Target, subunit A of type 2 DNA topoisomerase 6 from Methanomicrobia (possibly a single domain): MNEELGIPVAVFTDGDPWSYRIYASVAYGAIKSAHLSEFMATPAAKFLGLQPSDIVEYELSTDKLTEQDIGALRSELSDPRFESEYWKEQIQLQLDIGKKAEQQAFAGKGLDFVTEVYLPNRLKEMGMI

Starting nanobody, numbered sequentially along the chain: QVQLQESGGGLVQAGGSLRLSCAASGSTSDIRYMGWYRQAPGKQREFVAISNRDNGDYAGSVKGRFTISRDNAKNTVYLQMNSLEPEDTAVYYCNVRVRRRGYWGQGTQVTVSA

Here is the predicted structure of the unmutated complex.
Amino acid sequence: MNEELGIPVAVFTDGDPWSYRIYASVAYGAIKSAHLSEFMATPAAKFLGLQPSDIVEYELSTDKLTEQDIGALRSELSDPRFESEYWKEQIQLQLDIGKKAEQQAFAGKGLDFVTEVYLPNRLKEMGMI
Amino acid sequence: QVQLQESGGGLVQAGGSLRLSCAASGSTSDIRYMGWYRQAPGKQREFVAISNRDNGDYAGSVKGRFTISRDNAKNTVYLQMNSLEPEDTAVYYCNVRVRRRGYWGQGTQVTVSA
């Protein structure tokens, strides 16, 4: 298992509030147990994307946030798993622009953009390679 | 470290135009986006517009009246504000993201008189 071998876990999801909760479950476990780890814990996984700012940076194809999406994002602003300045800024940006994107939105960048440009650059930015 | 310098605010009559500028200096070699927010007296800061290197997006209340643009060689973002209304009165703040960090300017006052 990754924890026993010390191999880092990286997560790449869609850019919507449901997907961020999936990341949080991988990184921190269920919300009921998050308060025990929020004080000291380093997350068990790194979030590579799709981050809300990618929508702006790459002009990704999007859908509008639904009312349920907006409610979920607002709840995440109060969730200790998303209390970092990174997550506060990304979640607020998504509320500001009112848009969400799926990973398939990168298709307009060409066949190899995600694997040859996007992910390697994200990994370098995060000090993982 | 990134420093932001806003300019171009002032007093204008309703229906008039202003152009705001924000120049980013310092460690600016990876600006992901630049944008504008505003804060009216007694209200929370609200989104106005945001731009990547080429294109912008807008809050609904300003769409069609405001245009965001960038001079990428100077790391400068502009906000052209046309058909100004008294409700556009606010302090306008520049916001710039460099890699994973966001930076804010100190703001420039825009006042639109009836």
């Amino acid at each position: 298992m990754n924890e026993e071998l010390g191999i880092p876990v990286a997560v790449f999801t869609d850019g919507d509030p449901w997907s961020y909760r999936i990341y949080a479950s991988v990184a921190y476990g269920a919300i009921k147990s998050a308060h025990l780890s929020e004080f000291m814990a380093t997350p068990a996984a790194k979030f590579l994307g799709l981050q809300p700012s990618d929508i702006v940076e790459y002009e990704l194809s999007t859908d509008k946030l639904t009312e349920q999406d907006i409610g979920a994002l607002r709840s995440e602003l109060s969730d200790p798993r998303f209390e970092s300045e990174y997550w506060k800024e990304q979640i607020q940006l998504q509320l500001d622009i009112g848009k969400k994107a799926e990973q398939q939105a990168f298709a307009g960048k060409g066949l190899d953009f995600v694997t040859e440009v996007y992910l390697p650059n994200r990994l370098k930015e995060m000090g993982m390679i | 470290q990134v420093q932001l310098q806003e300019s171009g605010g002032g007093l204008v009559q309703a229906g008039g135009s202003l152009r705001l500028s924000c120049a980013a200096s310092g460690s600016t070699s990876d600006i992901r986006y630049m944008g504008w927010y505003r804060q009216a007296p007694g209200k929370q800061r609200e989104f106005v517009a945001i731009s990547n290197r080429d294109n912008g997006d807008y809050a609904g209340s300003v769409k069609g009246r405001f245009t965001i643009s960038r001079d990428n060689a100077k790391n400068t973002v502009y906000l052209q504000m046309n058909s100004l209304e008294p409700e556009d009165t606010a302090v306008y703040y520049c916001n710039v993201r460099v890699r994973r960090r966001g930076y804010w300017g100190q703001g420039t006052q825009v006042t639109v008189s009836a």

The site was largely helical and acidic. Target E57, E59, E89, D96 and E125 lay among the hydrophobic V56, L93 and I97 and the basic K99 and K124. All structures and binding effects here were predicted from modelled interfaces, and none was measured.

## Step 1: M34V

With M34V in CDR1, predicted affinity rose sharply, giving a new running best. Neither side chain touched the target steadily, so the smaller, branched valine may have acted by reseating the loop. Binder Y33 moved from target L93 toward E57, binder D54 gained a backbone hydrogen bond to target E59, and framework Y37 let go of target D96.

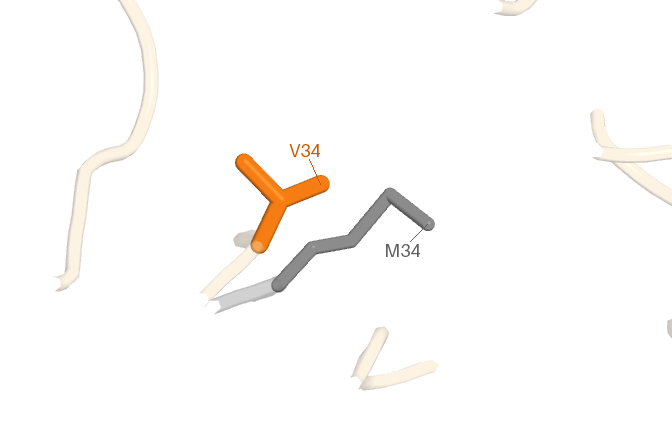
M34V, with no target residue near enough to draw; close-ups show old side chains in gray, new ones in orange and target residues in blue. In every panel, a dashed line is a polar contact in that particular model; the description keeps to bonds found in a majority of the models.

## Step 2: N52D

The CDR2 mutation N52D was computed to be strongly unfavorable. The asparagine had hydrogen-bonded to the backbone of target E57 and rested against E59, whereas the variant found no reliable pose. Aspartate probably suffered from losing the amide donor and bringing negative charge between glutamates.

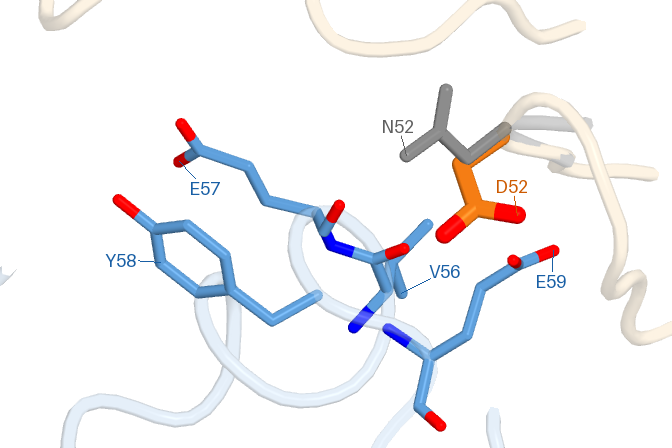
N52D laid onto the earlier pose, with target V56, E57, Y58 and E59.

## Step 3: R100Y

R100Y in CDR3 left predicted affinity about level and was not kept. The arginine had only grazed target E125 and M126, and the tyrosine settled against E125 to no evident benefit.

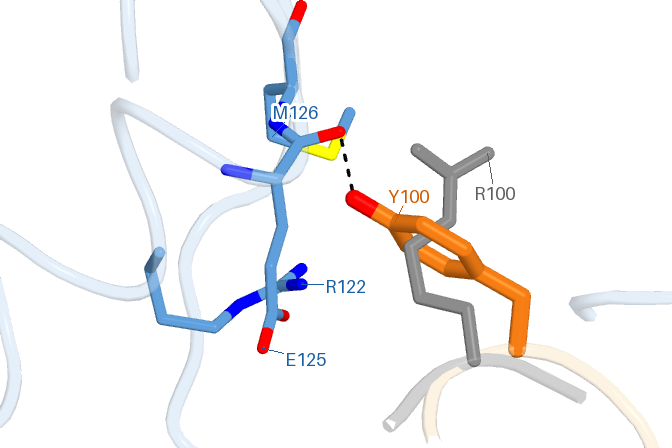
R100Y beside target R122, E125 and M126.

## Step 4: R32K and V98G

Together, R32K in CDR1 and V98G in CDR3 scored above the running best and replaced it. Lysine preserved the arginine's salt bridges to target E57 and E125, while binder position 98 made no steady contact before or after. Binder D57 gained packing against target K99, but neither mutation could be credited individually.

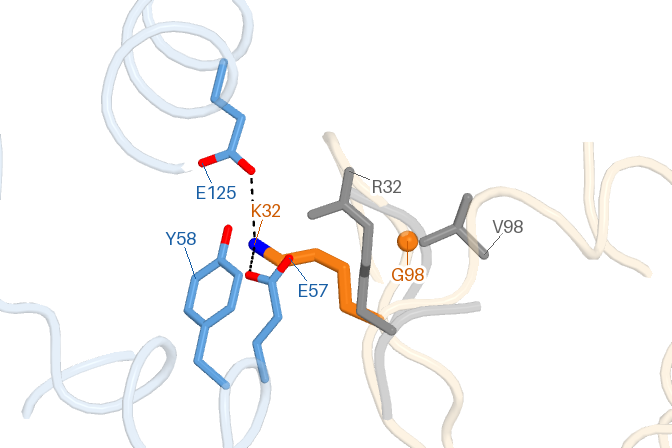
R32K and V98G, with target E57, Y58 and E125.

## Step 5: Y33F and N52V

Pairing Y33F in CDR1 with N52V in CDR2 lowered predicted affinity. Valine lay against target S53, V56 and E57 but could not make the asparagine's hydrogen bond. The pose shifted: the phenylalanine traded target V56 and E57 for L93, binder K32 lost its salt bridge to target E57, and binder Y37 returned to target D96.

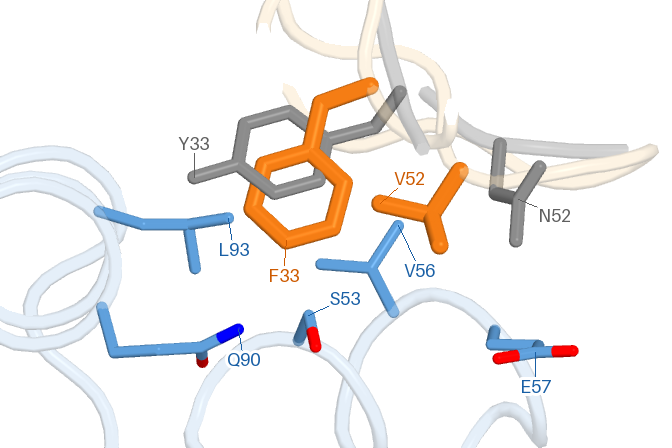
Y33F and N52V, with the old binder laid onto the new pose, near target S53, V56, E57, Q90 and L93.

## Step 6: Y33F

Y33F alone also underperformed in silico. Both rings sat against target S53, V56 and E57, so the contacts did not explain the loss. The tyrosine hydroxyl may simply have suited these partly polar surroundings.

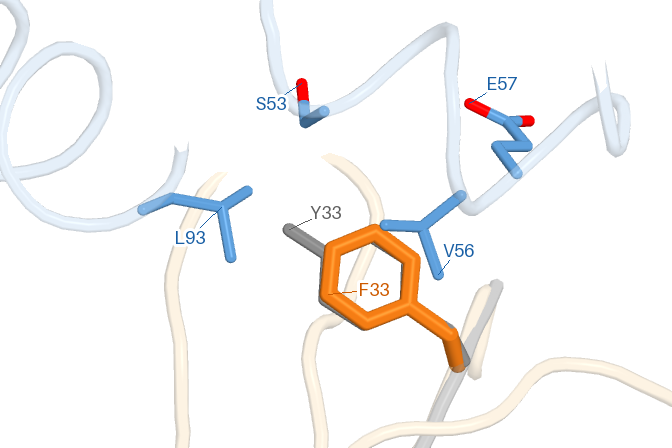
Y33F among target S53, V56, E57 and L93.

## Step 7: K32N

The K32N variant was predicted to bind more weakly. Asparagine still reached target E57 with a hydrogen bond, but the salt bridges to E57 and E125 were gone. A short, neutral amide was apparently a poor substitute for a positive charge between these carboxylates.

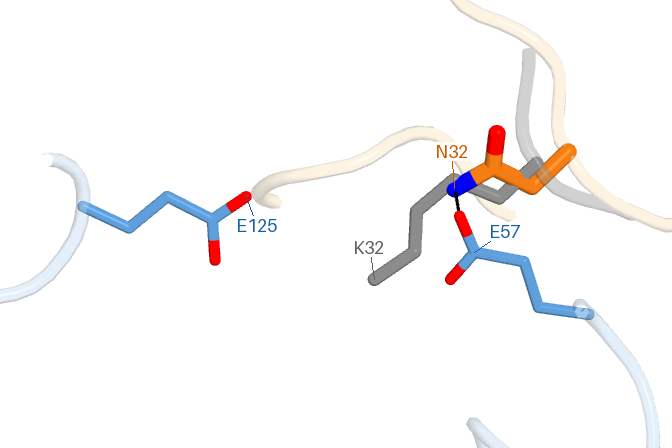
K32N with target E57 and E125.

## Step 8: T28I

T28I in CDR1 raised predicted affinity and became the running best. Neither residue had a steady target contact, so the effect was presumably relayed through the loop. Binder K32 exchanged its salt bridge to target E57 for a hydrogen bond to S53. Binder Y33 left target E57, leaned on L93 and hydrogen-bonded to E89.

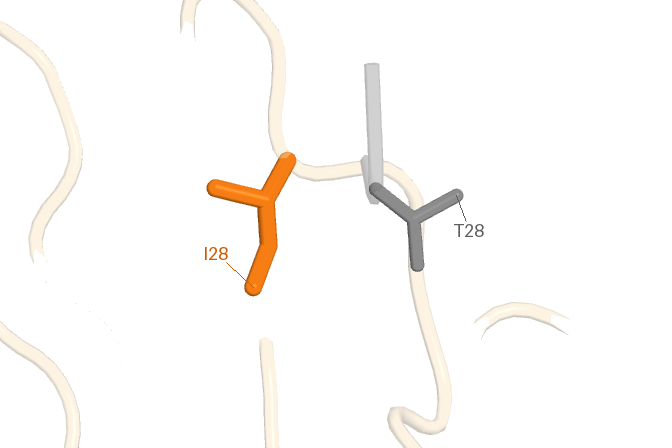
T28I, with no target residue close enough to draw.

## Step 9: K32G and R100Y

Combining K32G with R100Y scored far below the running best. Glycine surrendered the lysine's links to target S53 and E125, while tyrosine replaced the arginine's hydrogen bond to the target I129 backbone with packing against E125. Since R100Y had been neutral on an earlier design, K32G was the likelier cause.

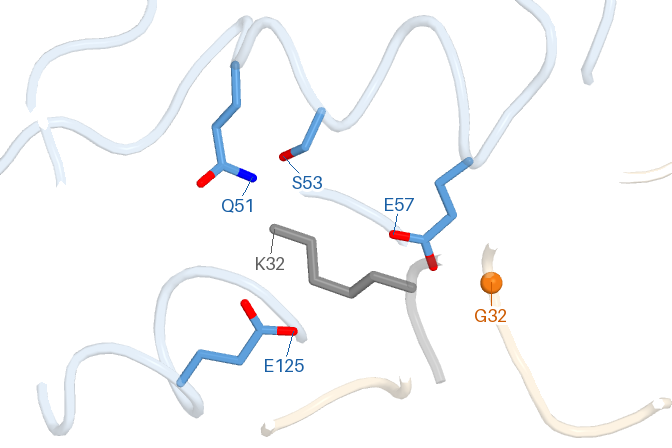
K32G with target Q51, S53, E57 and E125.

## Step 10: Y33W and N55K

Y33W with the CDR2 mutation N55K made little computed difference and was not adopted. Tryptophan covered target S53, E89 and L93, without the tyrosine's hydrogen bond to E89 or its contact with V56. Lysine retained the asparagine's packing and backbone hydrogen bond with target E59, but formed no salt bridge.

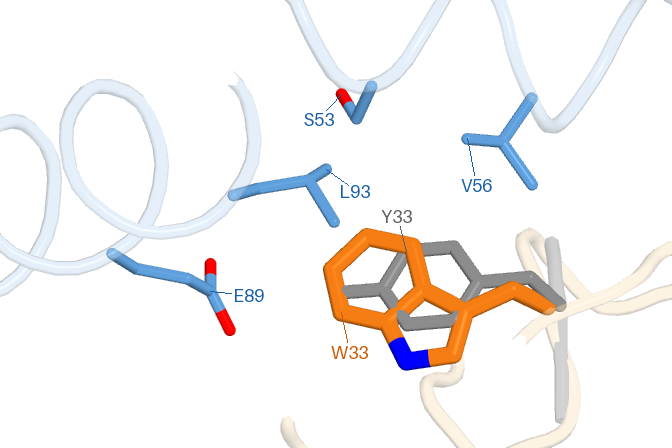
Y33W among target S53, V56, E89 and L93.

## Step 11: D54E

After D54E in CDR2, predicted affinity held steady and the running best stood. The longer side chain relieved a close approach of like charges with target E59. The backbone hydrogen bond to E59 persisted and perhaps mattered more.

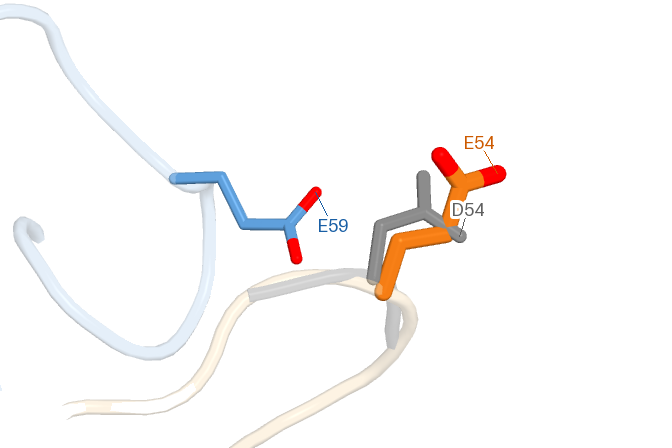
D54E beside target E59.

## Step 12: R99L

R99L in CDR3 was computed to be unfavorable. In the running best, this arginine formed salt bridges with target E57 and E125 and lay along N121, K124 and E125. Leucine kept only the packing against E125, suggesting that hydrophobic bulk could not replace charge and reach.

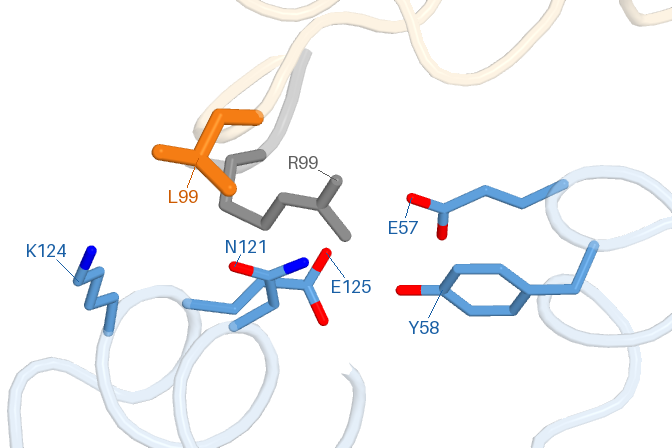
R99L with target E57, Y58, N121, K124 and E125.

## Step 13: R53E and R99N

Predicted affinity fell steeply with R53E in CDR2 plus R99N. Asparagine lost the arginine's salt bridges and merely brushed target E125. Binder R53 had only skimmed target E59, and its replacement made no steady contact, though reversing the charge near an acidic surface could have added repulsion.

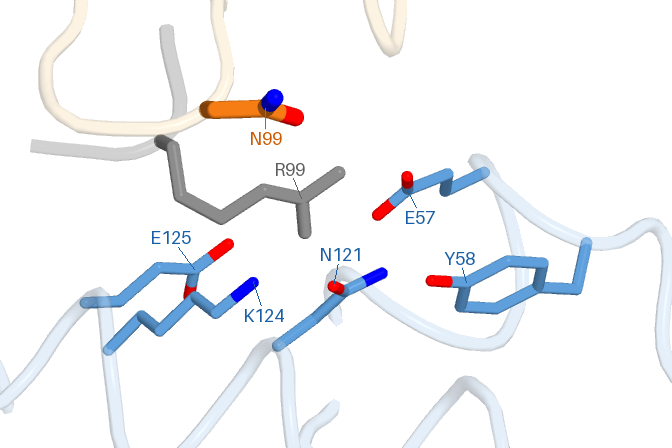
R99N with target E57, Y58, N121, K124 and E125.

## Step 14: I50M and N55H

The CDR2 pair I50M and N55H scored on a par with the running best and was set aside. Methionine kept the isoleucine's hydrophobic contact with target V56 and extended to L93. Histidine met target E59 just as asparagine had, plausibly because the hydrogen bond came from the backbone.

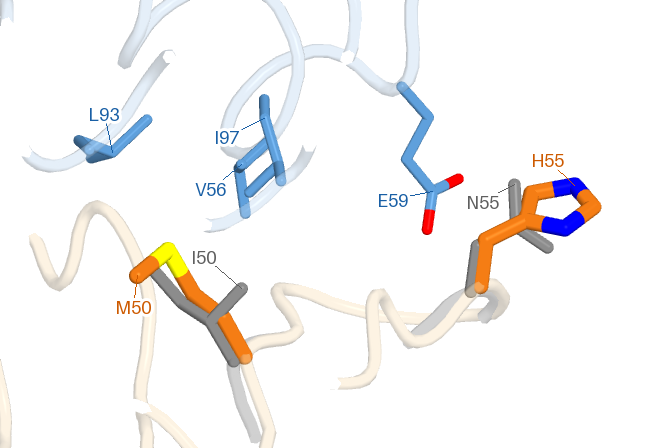
I50M and N55H, with target V56, E59, L93 and I97.

## Step 15: R99N

On its own, R99N was predicted to bind more weakly. The salt bridges to target E57 and E125 again vanished, and binder Y33 and R97 loosened their hold on target E89. The drop was smaller than in step 13, implying that R53E had contributed there.

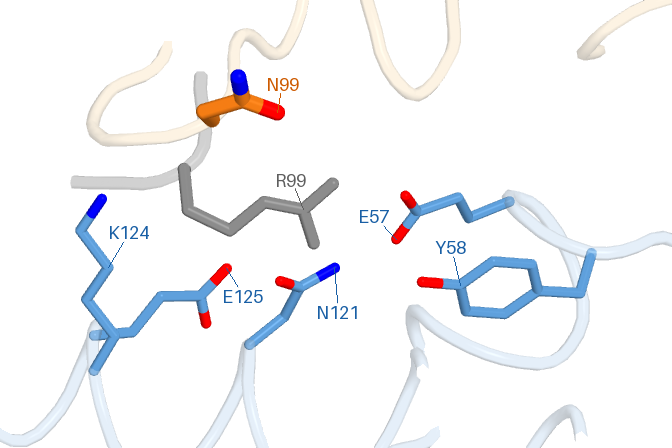
R99N alone, near target E57, Y58, N121, K124 and E125.

## Step 16: N55K and D57M

N55K with D57M, both in CDR2, was computed to be roughly neutral and was not retained. Lysine again preserved the contacts with target E59. Methionine gave up the aspartate's salt bridge to target K99 but nestled against I55, I97 and K99, so nonpolar contact may have offset the lost charge pair.

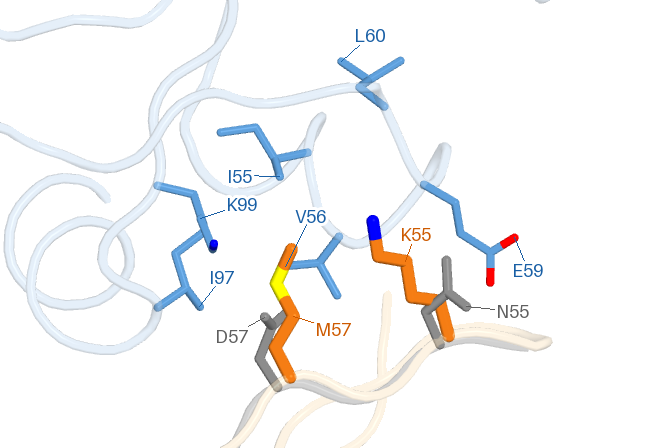
D57M and N55K, with target I55, V56, E59, L60, I97 and K99.

## Step 17: K32G

By itself, K32G underperformed badly in silico, enough to account for step 9. Glycine lost the bonds to target S53 and E125 and hardly reached E57. Binder Y33 and R97 also lost contacts with target E89, suggesting that the lysine helped seat its neighbors.

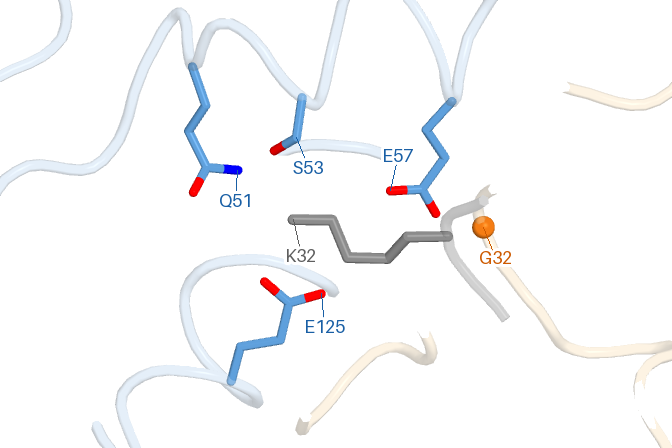
K32G alone, with target Q51, S53, E57 and E125.

## Step 18: R99S

R99S scored below the running best. Serine made no steady target contact, and although binder K32 picked up a salt bridge to target E57, it lost its hydrogen bond to S53. As with leucine and asparagine, the missing long, charged side chain was the likely explanation.

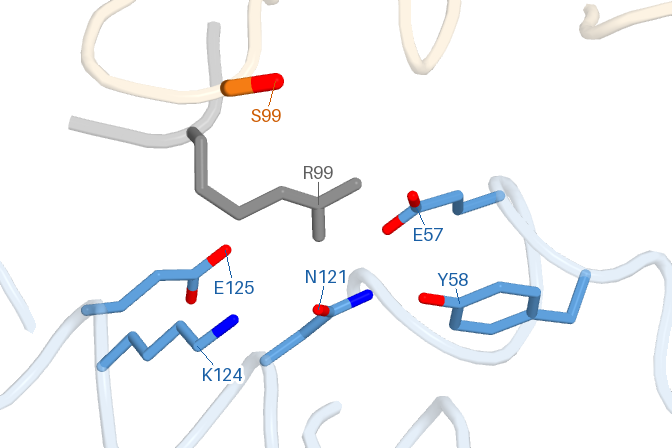
R99S with target E57, Y58, N121, K124 and E125.

## The final design

The overall best came from step 8 and carried T28I, R32K, M34V and V98G: QVQLQESGGGLVQAGGSLRLSCAASGSISDIKYVGWYRQAPGKQREFVAISNRDNGDYAGSVKGRFTISRDNAKNTVYLQMNSLEPEDTAVYYCNVRGRRRGYWGQGTQVTVSA

It had a confidently modelled interface and was predicted to bind far more tightly than the start.

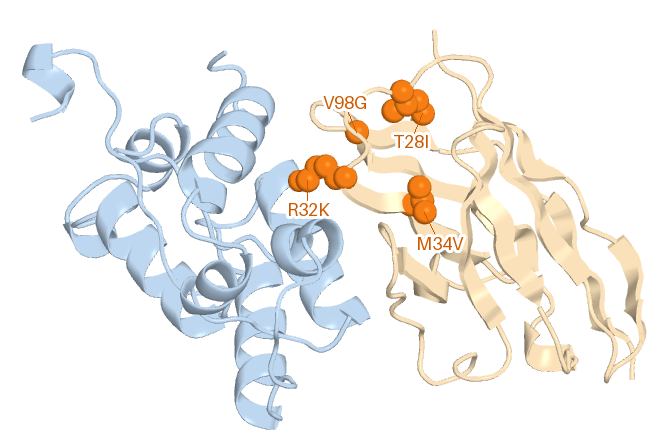
The final complex, with the target in pale blue, the binder in pale orange and the mutated side chains as orange spheres.

The predictions favored long, positive side chains at binder positions 32 and 99, facing target E57 and E125. They also favored tyrosine at binder 33, against target V56, L93 and E89, and asparagine at binder 52, bonding to the target E57 backbone. Binder R97 paired with target E89, D30 with target K124, and F47 rested on target D96, though none of these was varied.

Binder positions 50, 54, 55, 57 and 100 tolerated the replacements tried, mostly in pairs, as did 33 with tryptophan. Every gain involved a position without steady target contact (28, 34 or 98), so residues that may shape the loops deserve attention. The predictions argued against removing the charge at binder 32 or 99, against phenylalanine at 33, and against an acid at 52 or, less certainly, 53.